Interviewer: The target is a tRNA (guanine-N(7)-)-methyltransferase from a Gammaproteobacteria bacterium: MMQPKKRPKFYKSFRARNIDGVISDTSKYLEKTKIILDKKININVEIGFGNGESVIYMADKNKIENYVAIESYTRGISKIINTINKKRINNIFPLYGDAIDYFESFFQTNTINKIFIFFPDPWPKKKHRKRRLINEYSIQLLFDKLKKNGILQFSTDNMDYAYSVKKLFSQYLNKKIEFSSHRGFRPITKYERKSLSSNSLIFDLIVNN

The starting design is a 66-residue minibinder: RRSFRRRLREMSDEARSLLNSSNNPADRAAARILLRILAAAMNDDDDDDDDDDDDDYRRRRRRRRR

The two are predicted to dock like this:
């Protein structure tokens, strides 16, 4: 099916308290991220990190790797920055905003080592499906910025979204894509523990560029 | 709210200055992204194609799944 390619619609309120502080912090971490990229140092990116549990775990497990963490939820940004300061974490670079903006213009082709998308909003209502992060448009951006042989992992507990993304990956990569039998890079988080206790299946898609 | 808008305006001026003075593509991209965020924060507008009447599903889901 050939639909007109449209970027995912960014839906959020900018009325959150302390948005000016969040923007100021983002400016500082953008500068740090630019320096890393200018030096050709490898980065990983997590899109939609929520409260930061997964990216904090991964960064702690892999202290020599750098994690750019993008989120449009201002409380999540504030929370991860507080944790970074308290624990003196030096390999997480939180950025506020629409991840698509960063992938369109800030990240360069063939530069990101791994991309992680864990439990993005599935927007189950038909009229909200345009808000889904992964679609025909965004998949091109993600793979363009991912290194050759770089890894993308998408994980969801929403079956419709999982099958939609599986189809998009298969079409883009021109090969048969299957759900992973293993969790891959996804750490066990509070979100996942709640999902498992409700007997929900988790669908993992782990693909190479 | 007036101090809040002044701070956003000051940040916008800084981002515009960077955009006008730097030939570095990463600087220019960063400035444009910050300006987009700042403009949205100043206007406090939502994209309301047909979703004004629904809840803030994404925000609620994240808050409930701590």
């Amino acid at each position: 099916m050939m639909q007109p390619k449209k970027r995912p619609k960014f839906y959020k309120s900018f009325r959150a308290r302390n948005i000016d502080g969040v923007i100021s912090d983002t400016s500082k971490y953008l500068e740090k991220t630019k320096i890393i990229l200018d030096k050709k140092i490898n980065i990983n990116v997590e899109i939609g990190f929520g409260n930061g549990e997964s990216v904090i775990y991964m960064a702690d497990k892999n202290k020599i790797e750098n994690y750019v963490a993008i989120e449009s939820y201002t409380r999540g940004i504030s929370k991860i920055i507080n944790t970074i300061n308290k624990k003196r974490i030096n390999n997480i670079f939180p950025l506020y905003g629409d991840a698509i903006d960063y992938f369109e213009s800030f990240f360069q082709t063939n530069t990101i080592n791994k991309i992680f998308i864990f439990f993005p909003d599935p927007w189950p209502k038909k009229k909200h499906r345009k808000r889904r992060l992964i679609n025909e448009y965004s998949i091109q951006l993600l793979f363009d910025k991912l290194k050759k042989n770089g890894i993308l992992q998408f994980s969801t507990d929403n079956m419709d979204y999982a099958y939609s993304v599986k189809k998009l990956f298969s079409q883009y990569l021109n090969k048969k894509i299957e759900f992973s039998s293993h969790r891959g890079f996804r750490p066990i988080t509070k979100y996942e523990r709640k999902s498992l206790s409700s007997n929900s299946l988790i669908f993992d898609l782990i693909v190479n560029n | 709210r007036r101090s809040f808008r002044r701070r956003l305006r000051e940040m916008s001026d800084e981002a515009r200055s960077l955009l006008n003075s730097s030939n570095n593509p990463a600087d220019r991209a960063a400035a444009r992204i910050l300006l987009r965020i700042l403009a949205a924060a100043m206007n406090d507008d939502d994209d309301d194609d047909d979703d004004d009447d629904d809840d803030d599903y994404r925000r609620r889901r994240r808050r409930r799944r701590r």

How does it sit?

Designer: Binder helix 1 lies against target I19, D20 and I23, with binder R7 forming a salt bridge to D20. Helix 2 covers a largely hydrophobic patch including target I23, L30, Y96, Y102 and F106. Beyond it, an aspartate-rich stretch meets target lysines and arginines. Every structure and outcome here is a computer prediction, with nothing measured in a lab.

Interviewer: The first step changes the binder's R to W at position 7, L to A at 8 and R to Q at 62. What happens?

Designer: The modelled interaction gets much weaker, and no reliable pose emerges. Binder R7 and L8 both met target D20, while R62 had no lasting contact, so I suspect the helix 1 mutations.

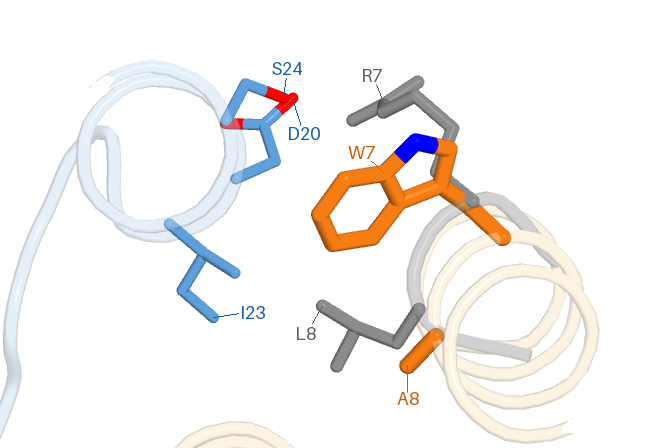
R to W at 7 and L to A at 8 near target D20, I23 and S24, with old side chains gray, new ones orange and target residues blue. Only one of the repeated predictions is pictured each time, with dashes for its possible hydrogen bonds; some don't hold up in repeat predictions, and the text doesn't count them.

Interviewer: What about L to I at 38 and Y to E at 57?

Designer: They are predicted to stabilize the complex, and both are kept. Binder I38 touches target I23 as leucine did, and E57 gives up a faint contact with target W123. The binder shifts, its R66 reaching target F119 while its A40 and D44 leave target F14 and R15. Neither mutation clearly explains the gain.

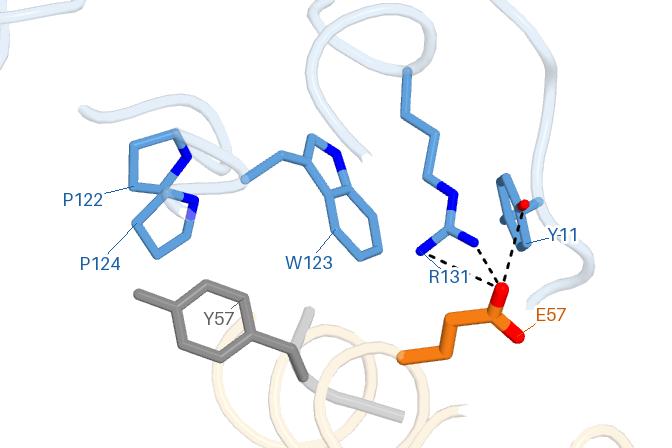
Y to E at 57, with target P122, W123 and P124.

Interviewer: On that design, D to L at 44 and R to G at 61?

Designer: The modelled interaction gets weaker, so they are dropped. Neither position had much contact, but the pose moves, loosening binder D27 from target K34 and binder R66 from target F119. Glycine may unsettle helix 3, though that is a guess.

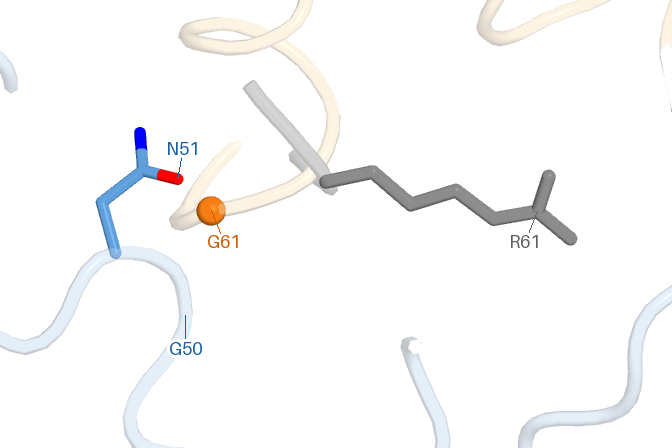
R to G at 61 near target G50 and N51, with the old binder laid onto the new pose.

Interviewer: D to E at 27, D to S at 54 and R to Q at 66?

Designer: Predicted stability hardly changes, and the best design so far stands. Binder E27 still touches target K34 but lacks the salt bridge. Binder Q66 only grazes the target, where arginine hydrogen-bonded to target N51 and F119. Those bonds seem dispensable.

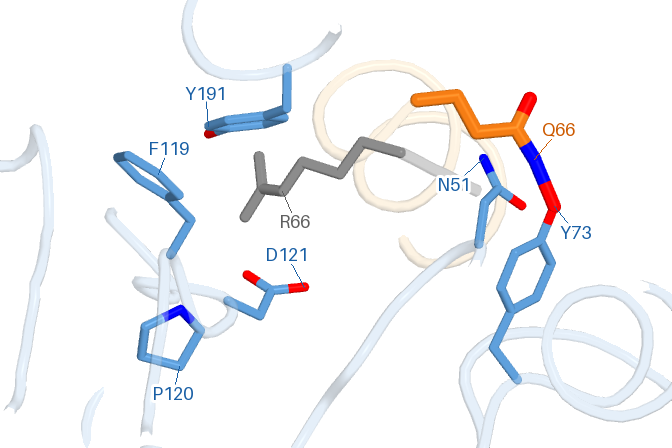
R to Q at 66, with target N51, F119 and Y191.

Interviewer: R to A at 7, D to V at 27 and R to E at 63?

Designer: These are predicted to destabilize the complex severely, leaving its arrangement uncertain. Alanine and valine cannot form the salt bridges to target D20 and K34. The latter just proved expendable, which points toward binder R7.

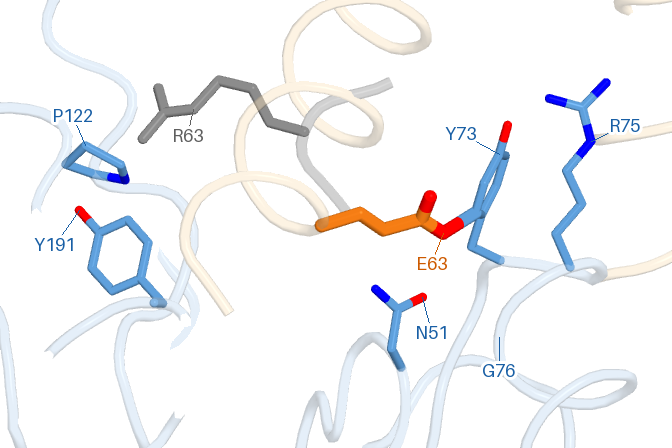
R to E at 63, with target N51, Y73 and R75.

Interviewer: R to Y at 7, A to V at 26 and R to N at 61?

Designer: The modelled interaction is far weaker. Binder V26 adds contact with target F106, but Y7 rests against target D20 with no charge to pair with it, and binder M11 slips off D20. The missing arginine is a common thread, though it never changes alone.

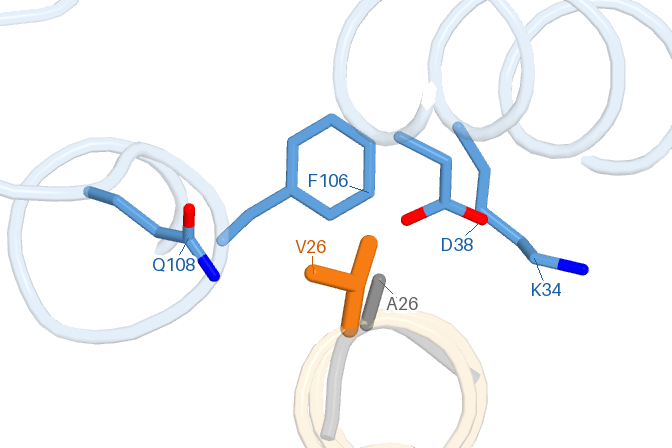
A to V at 26, with target K34 and F106.

Interviewer: A to D at 30, R to K at 65 and R to L at 66?

Designer: A large destabilization is predicted, with no dependable pose. Binder A30 sat against target L30 and F106, where burying a charge would probably be costly. Leucine at 66 also removes an arginine, but glutamine was tolerated there.

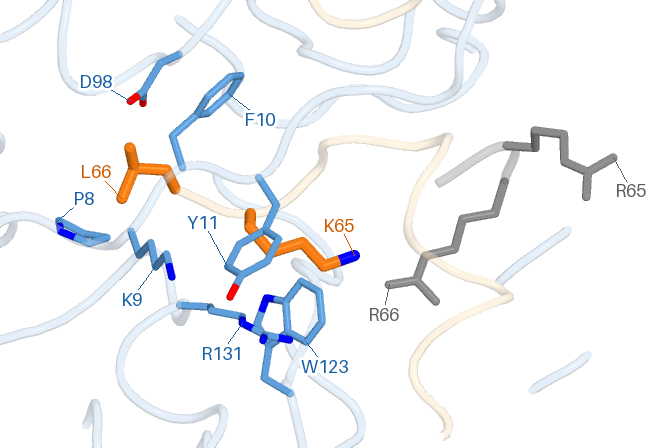
R to L at 66 and R to K at 65, laid onto the earlier design's pose, with target F10, Y11 and W123.

Interviewer: A to F at 30, A to M at 41 and D to W at 48?

Designer: The modelled interaction weakens sharply, and the binder's placement is unclear. Its alanines at 30 and 41 fitted against target L30 and F106, and target I19, respectively. Larger side chains may lack room even when hydrophobic, though W48 could contribute too.

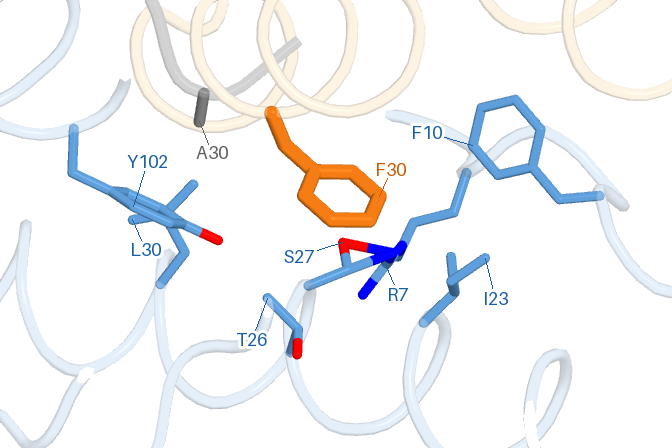
A to F at 30, with target T26, L30 and Y102.

Interviewer: A to L at 26, D to P at 51 and D to A at 56?

Designer: The modelled interaction gets stronger, making this the best design so far. Binder A26 reached only target K34, whereas L26 also meets target L37, F106 and Q108. That wider hydrophobic contact is the likeliest reason, although the pose shifts and the other mutations, which make no lasting contact, could act indirectly.

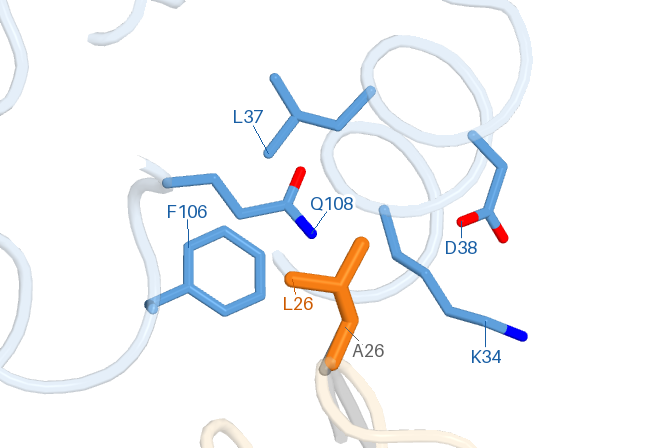
A to L at 26, with target K34, L37, F106 and Q108.

Interviewer: From there, A to Y at 29 and R to N at 58?

Designer: The pair is predicted to destabilize the complex greatly. Binder Y29 keeps alanine's neighbours, target S105 and F106, but binder I33 loses target D101, perhaps because the ring displaces helix 2. Binder N58 also gives up arginine's contacts with target D121 and W123.

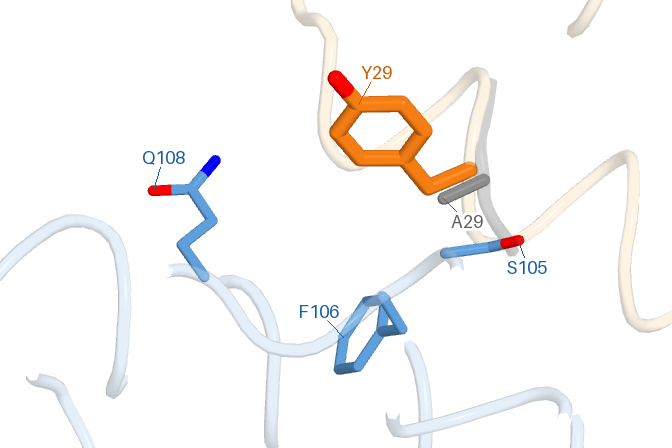
A to Y at 29, with target S105, F106 and Q108.

Interviewer: L to Y at 34, D to N at 49 and R to W at 66?

Designer: The modelled interaction gets much weaker. Binder Y34 keeps target L30 but trades target S27 for I23, which binder I38 then loses, suggesting crowding. Binder W66 touches target F118 but lacks arginine's hydrogen bonds to the target backbone. New salt bridges from the acidic loop do not compensate.

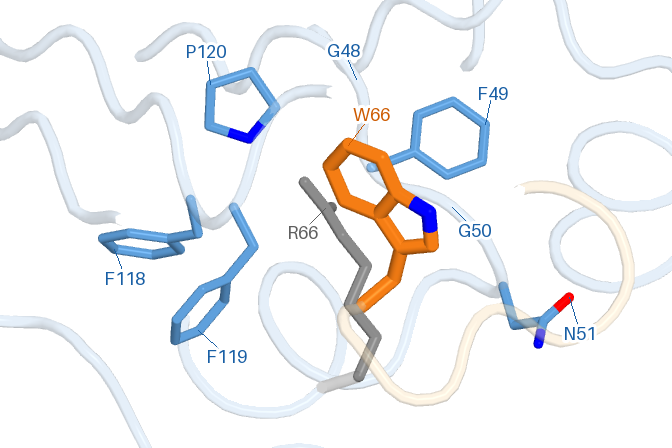
R to W at 66, with target G48, F49 and F118.

Interviewer: D to E at 27 with R to E at 63?

Designer: There is no real predicted change, so neither is kept. Binder E27 again lacks the salt bridge to target K34. Binder E63 loses a hydrogen bond to target Y73 but also removes a positive charge near target R75, and those effects may cancel.

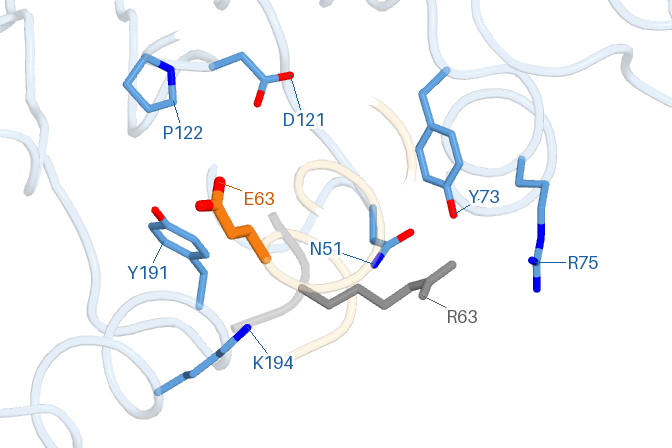
R to E at 63, with target Y73 and R75.

Interviewer: I to A at 37 and D to W at 48?

Designer: A steep loss of stability is predicted. Binder I37 bridged target I23 and Y96, while alanine reaches only Y96, probably leaving a gap. Binder W48 gains contacts with target Y11, K12 and R15, yet both variants carrying it fare poorly, so it may share the blame.

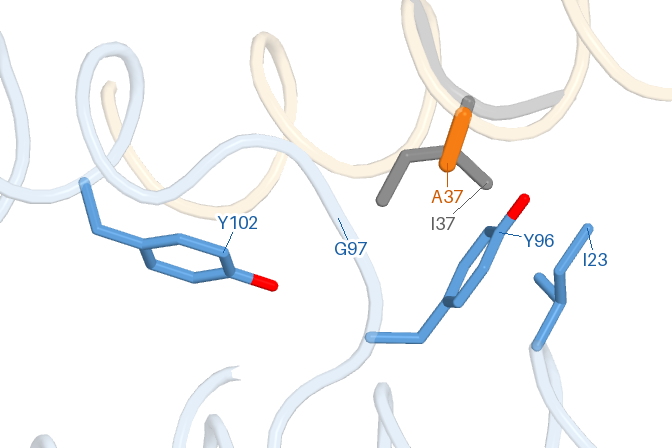
I to A at 37, with target I23 and Y96.

Interviewer: F to K at 4, I to V at 37 and D to N at 55?

Designer: The modelled interaction holds about level, and the best design so far stays. Binder V37 retains both target I23 and Y96, so valine seems large enough. Binder K4 meets target I19 and D20 as phenylalanine did, and N55 lets go of target S13 and F14 at little apparent cost.

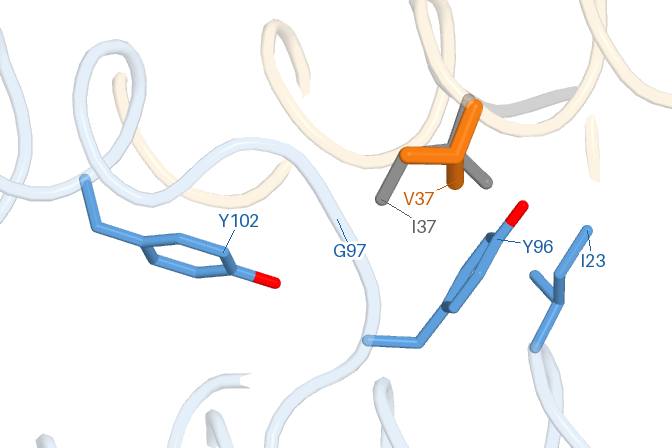
I to V at 37, with target I23 and Y96.

Interviewer: A to G at 29 and R to Y at 59?

Designer: Predicted stability is about the same, so these are set aside. Binder G29 only brushes target S105 and F106, while binder I33 picks up S105. Binder Y59 loses arginine's contacts with target F14 and Y73. Position 29 appears to tolerate shrinking.

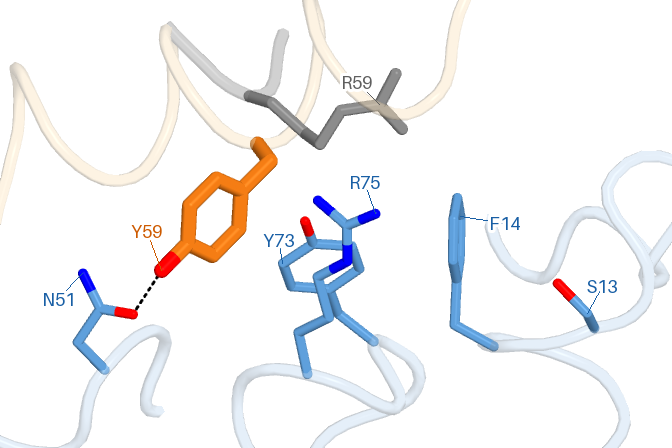
R to Y at 59, with target F14 and Y73.

Interviewer: A to Q at 29 and L to N at 34?

Designer: They are predicted to destabilize the complex heavily, and no trustworthy pose remains. Glutamine may be too large beside target S105 and F106, and asparagine puts a polar group where leucine covered target L30. Either could be responsible.

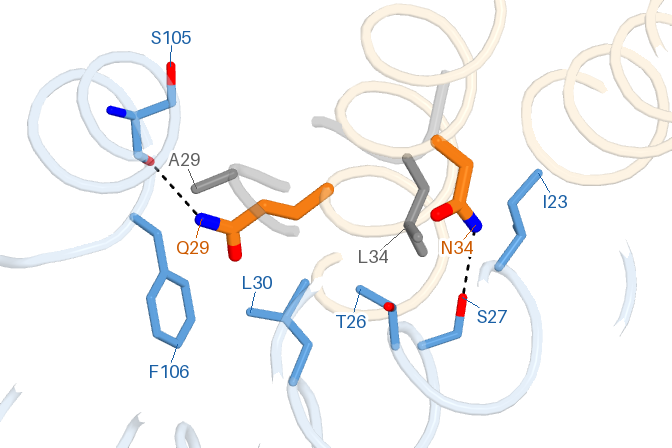
L to N at 34 and A to Q at 29, with target S27, L30, S105 and F106.

Interviewer: F to L at 4, M to F at 11 and D to S at 54?

Designer: The modelled interaction gets stronger, and all are kept. Binder L4 still meets target I19 and D20, and F11 meets target D20, I23 and S24 as methionine did, perhaps more snugly. Binder S54 has no lasting contact, but the pose shifts, bringing binder D50 to target H128 and binder D52 to target K127. No single mutation can take the credit.

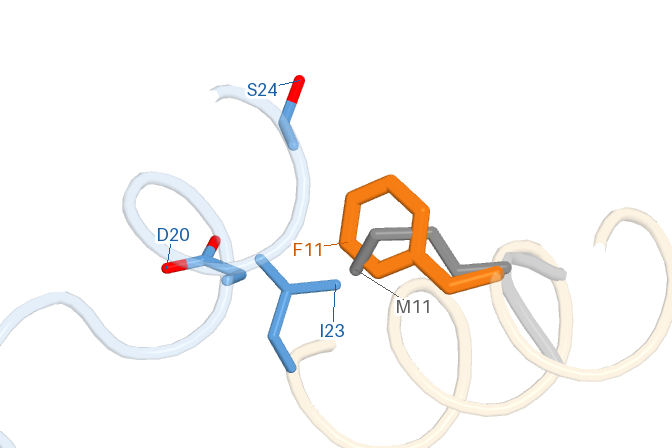
M to F at 11, with target D20, I23 and S24.

Interviewer: Which design comes out best overall?

Designer: That one, with a confidently modelled interface and far stronger predicted binding than the start. It carries the mutations to L4, F11, L26, I38, P51, S54, A56 and E57: RRSLRRRLREFSDEARSLLNSSNNPLDRAAARILLRIIAAAMNDDDDDDDPDDSDAERRRRRRRRR

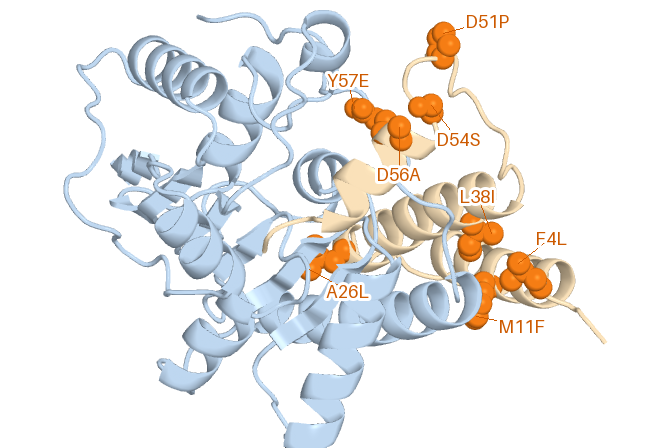
The whole final complex, with the target pale blue, the binder pale orange and side chains that differ from the start as orange spheres.

Interviewer: What does this target want from a binder?

Designer: Mutations always came in groups, so each preference is an inference. The predictions favor a closely fitted helix 2. On the binder, that means leucine at 26 reaching target L37 and F106, small residues at 29 and 30 against F106, leucine at 34 over target L30, and isoleucine or valine at 37 spanning target I23 and Y96. Binder I33 and R36, never varied, meet target Y102 and D101 respectively.

On binder helix 1, they favor arginine at 7 paired with target D20, and the best design has phenylalanine at 11 against target I23, while position 4 is more forgiving. The acidic loop complements target K127 and R131, but its contacts, like those of the arginine tail, vary with the pose and seem secondary.

They argue against replacing binder R7, putting bulk at 29 or 30, charge at 30, tyrosine or asparagine at 34 or alanine at 37, and possibly against tryptophan at 48.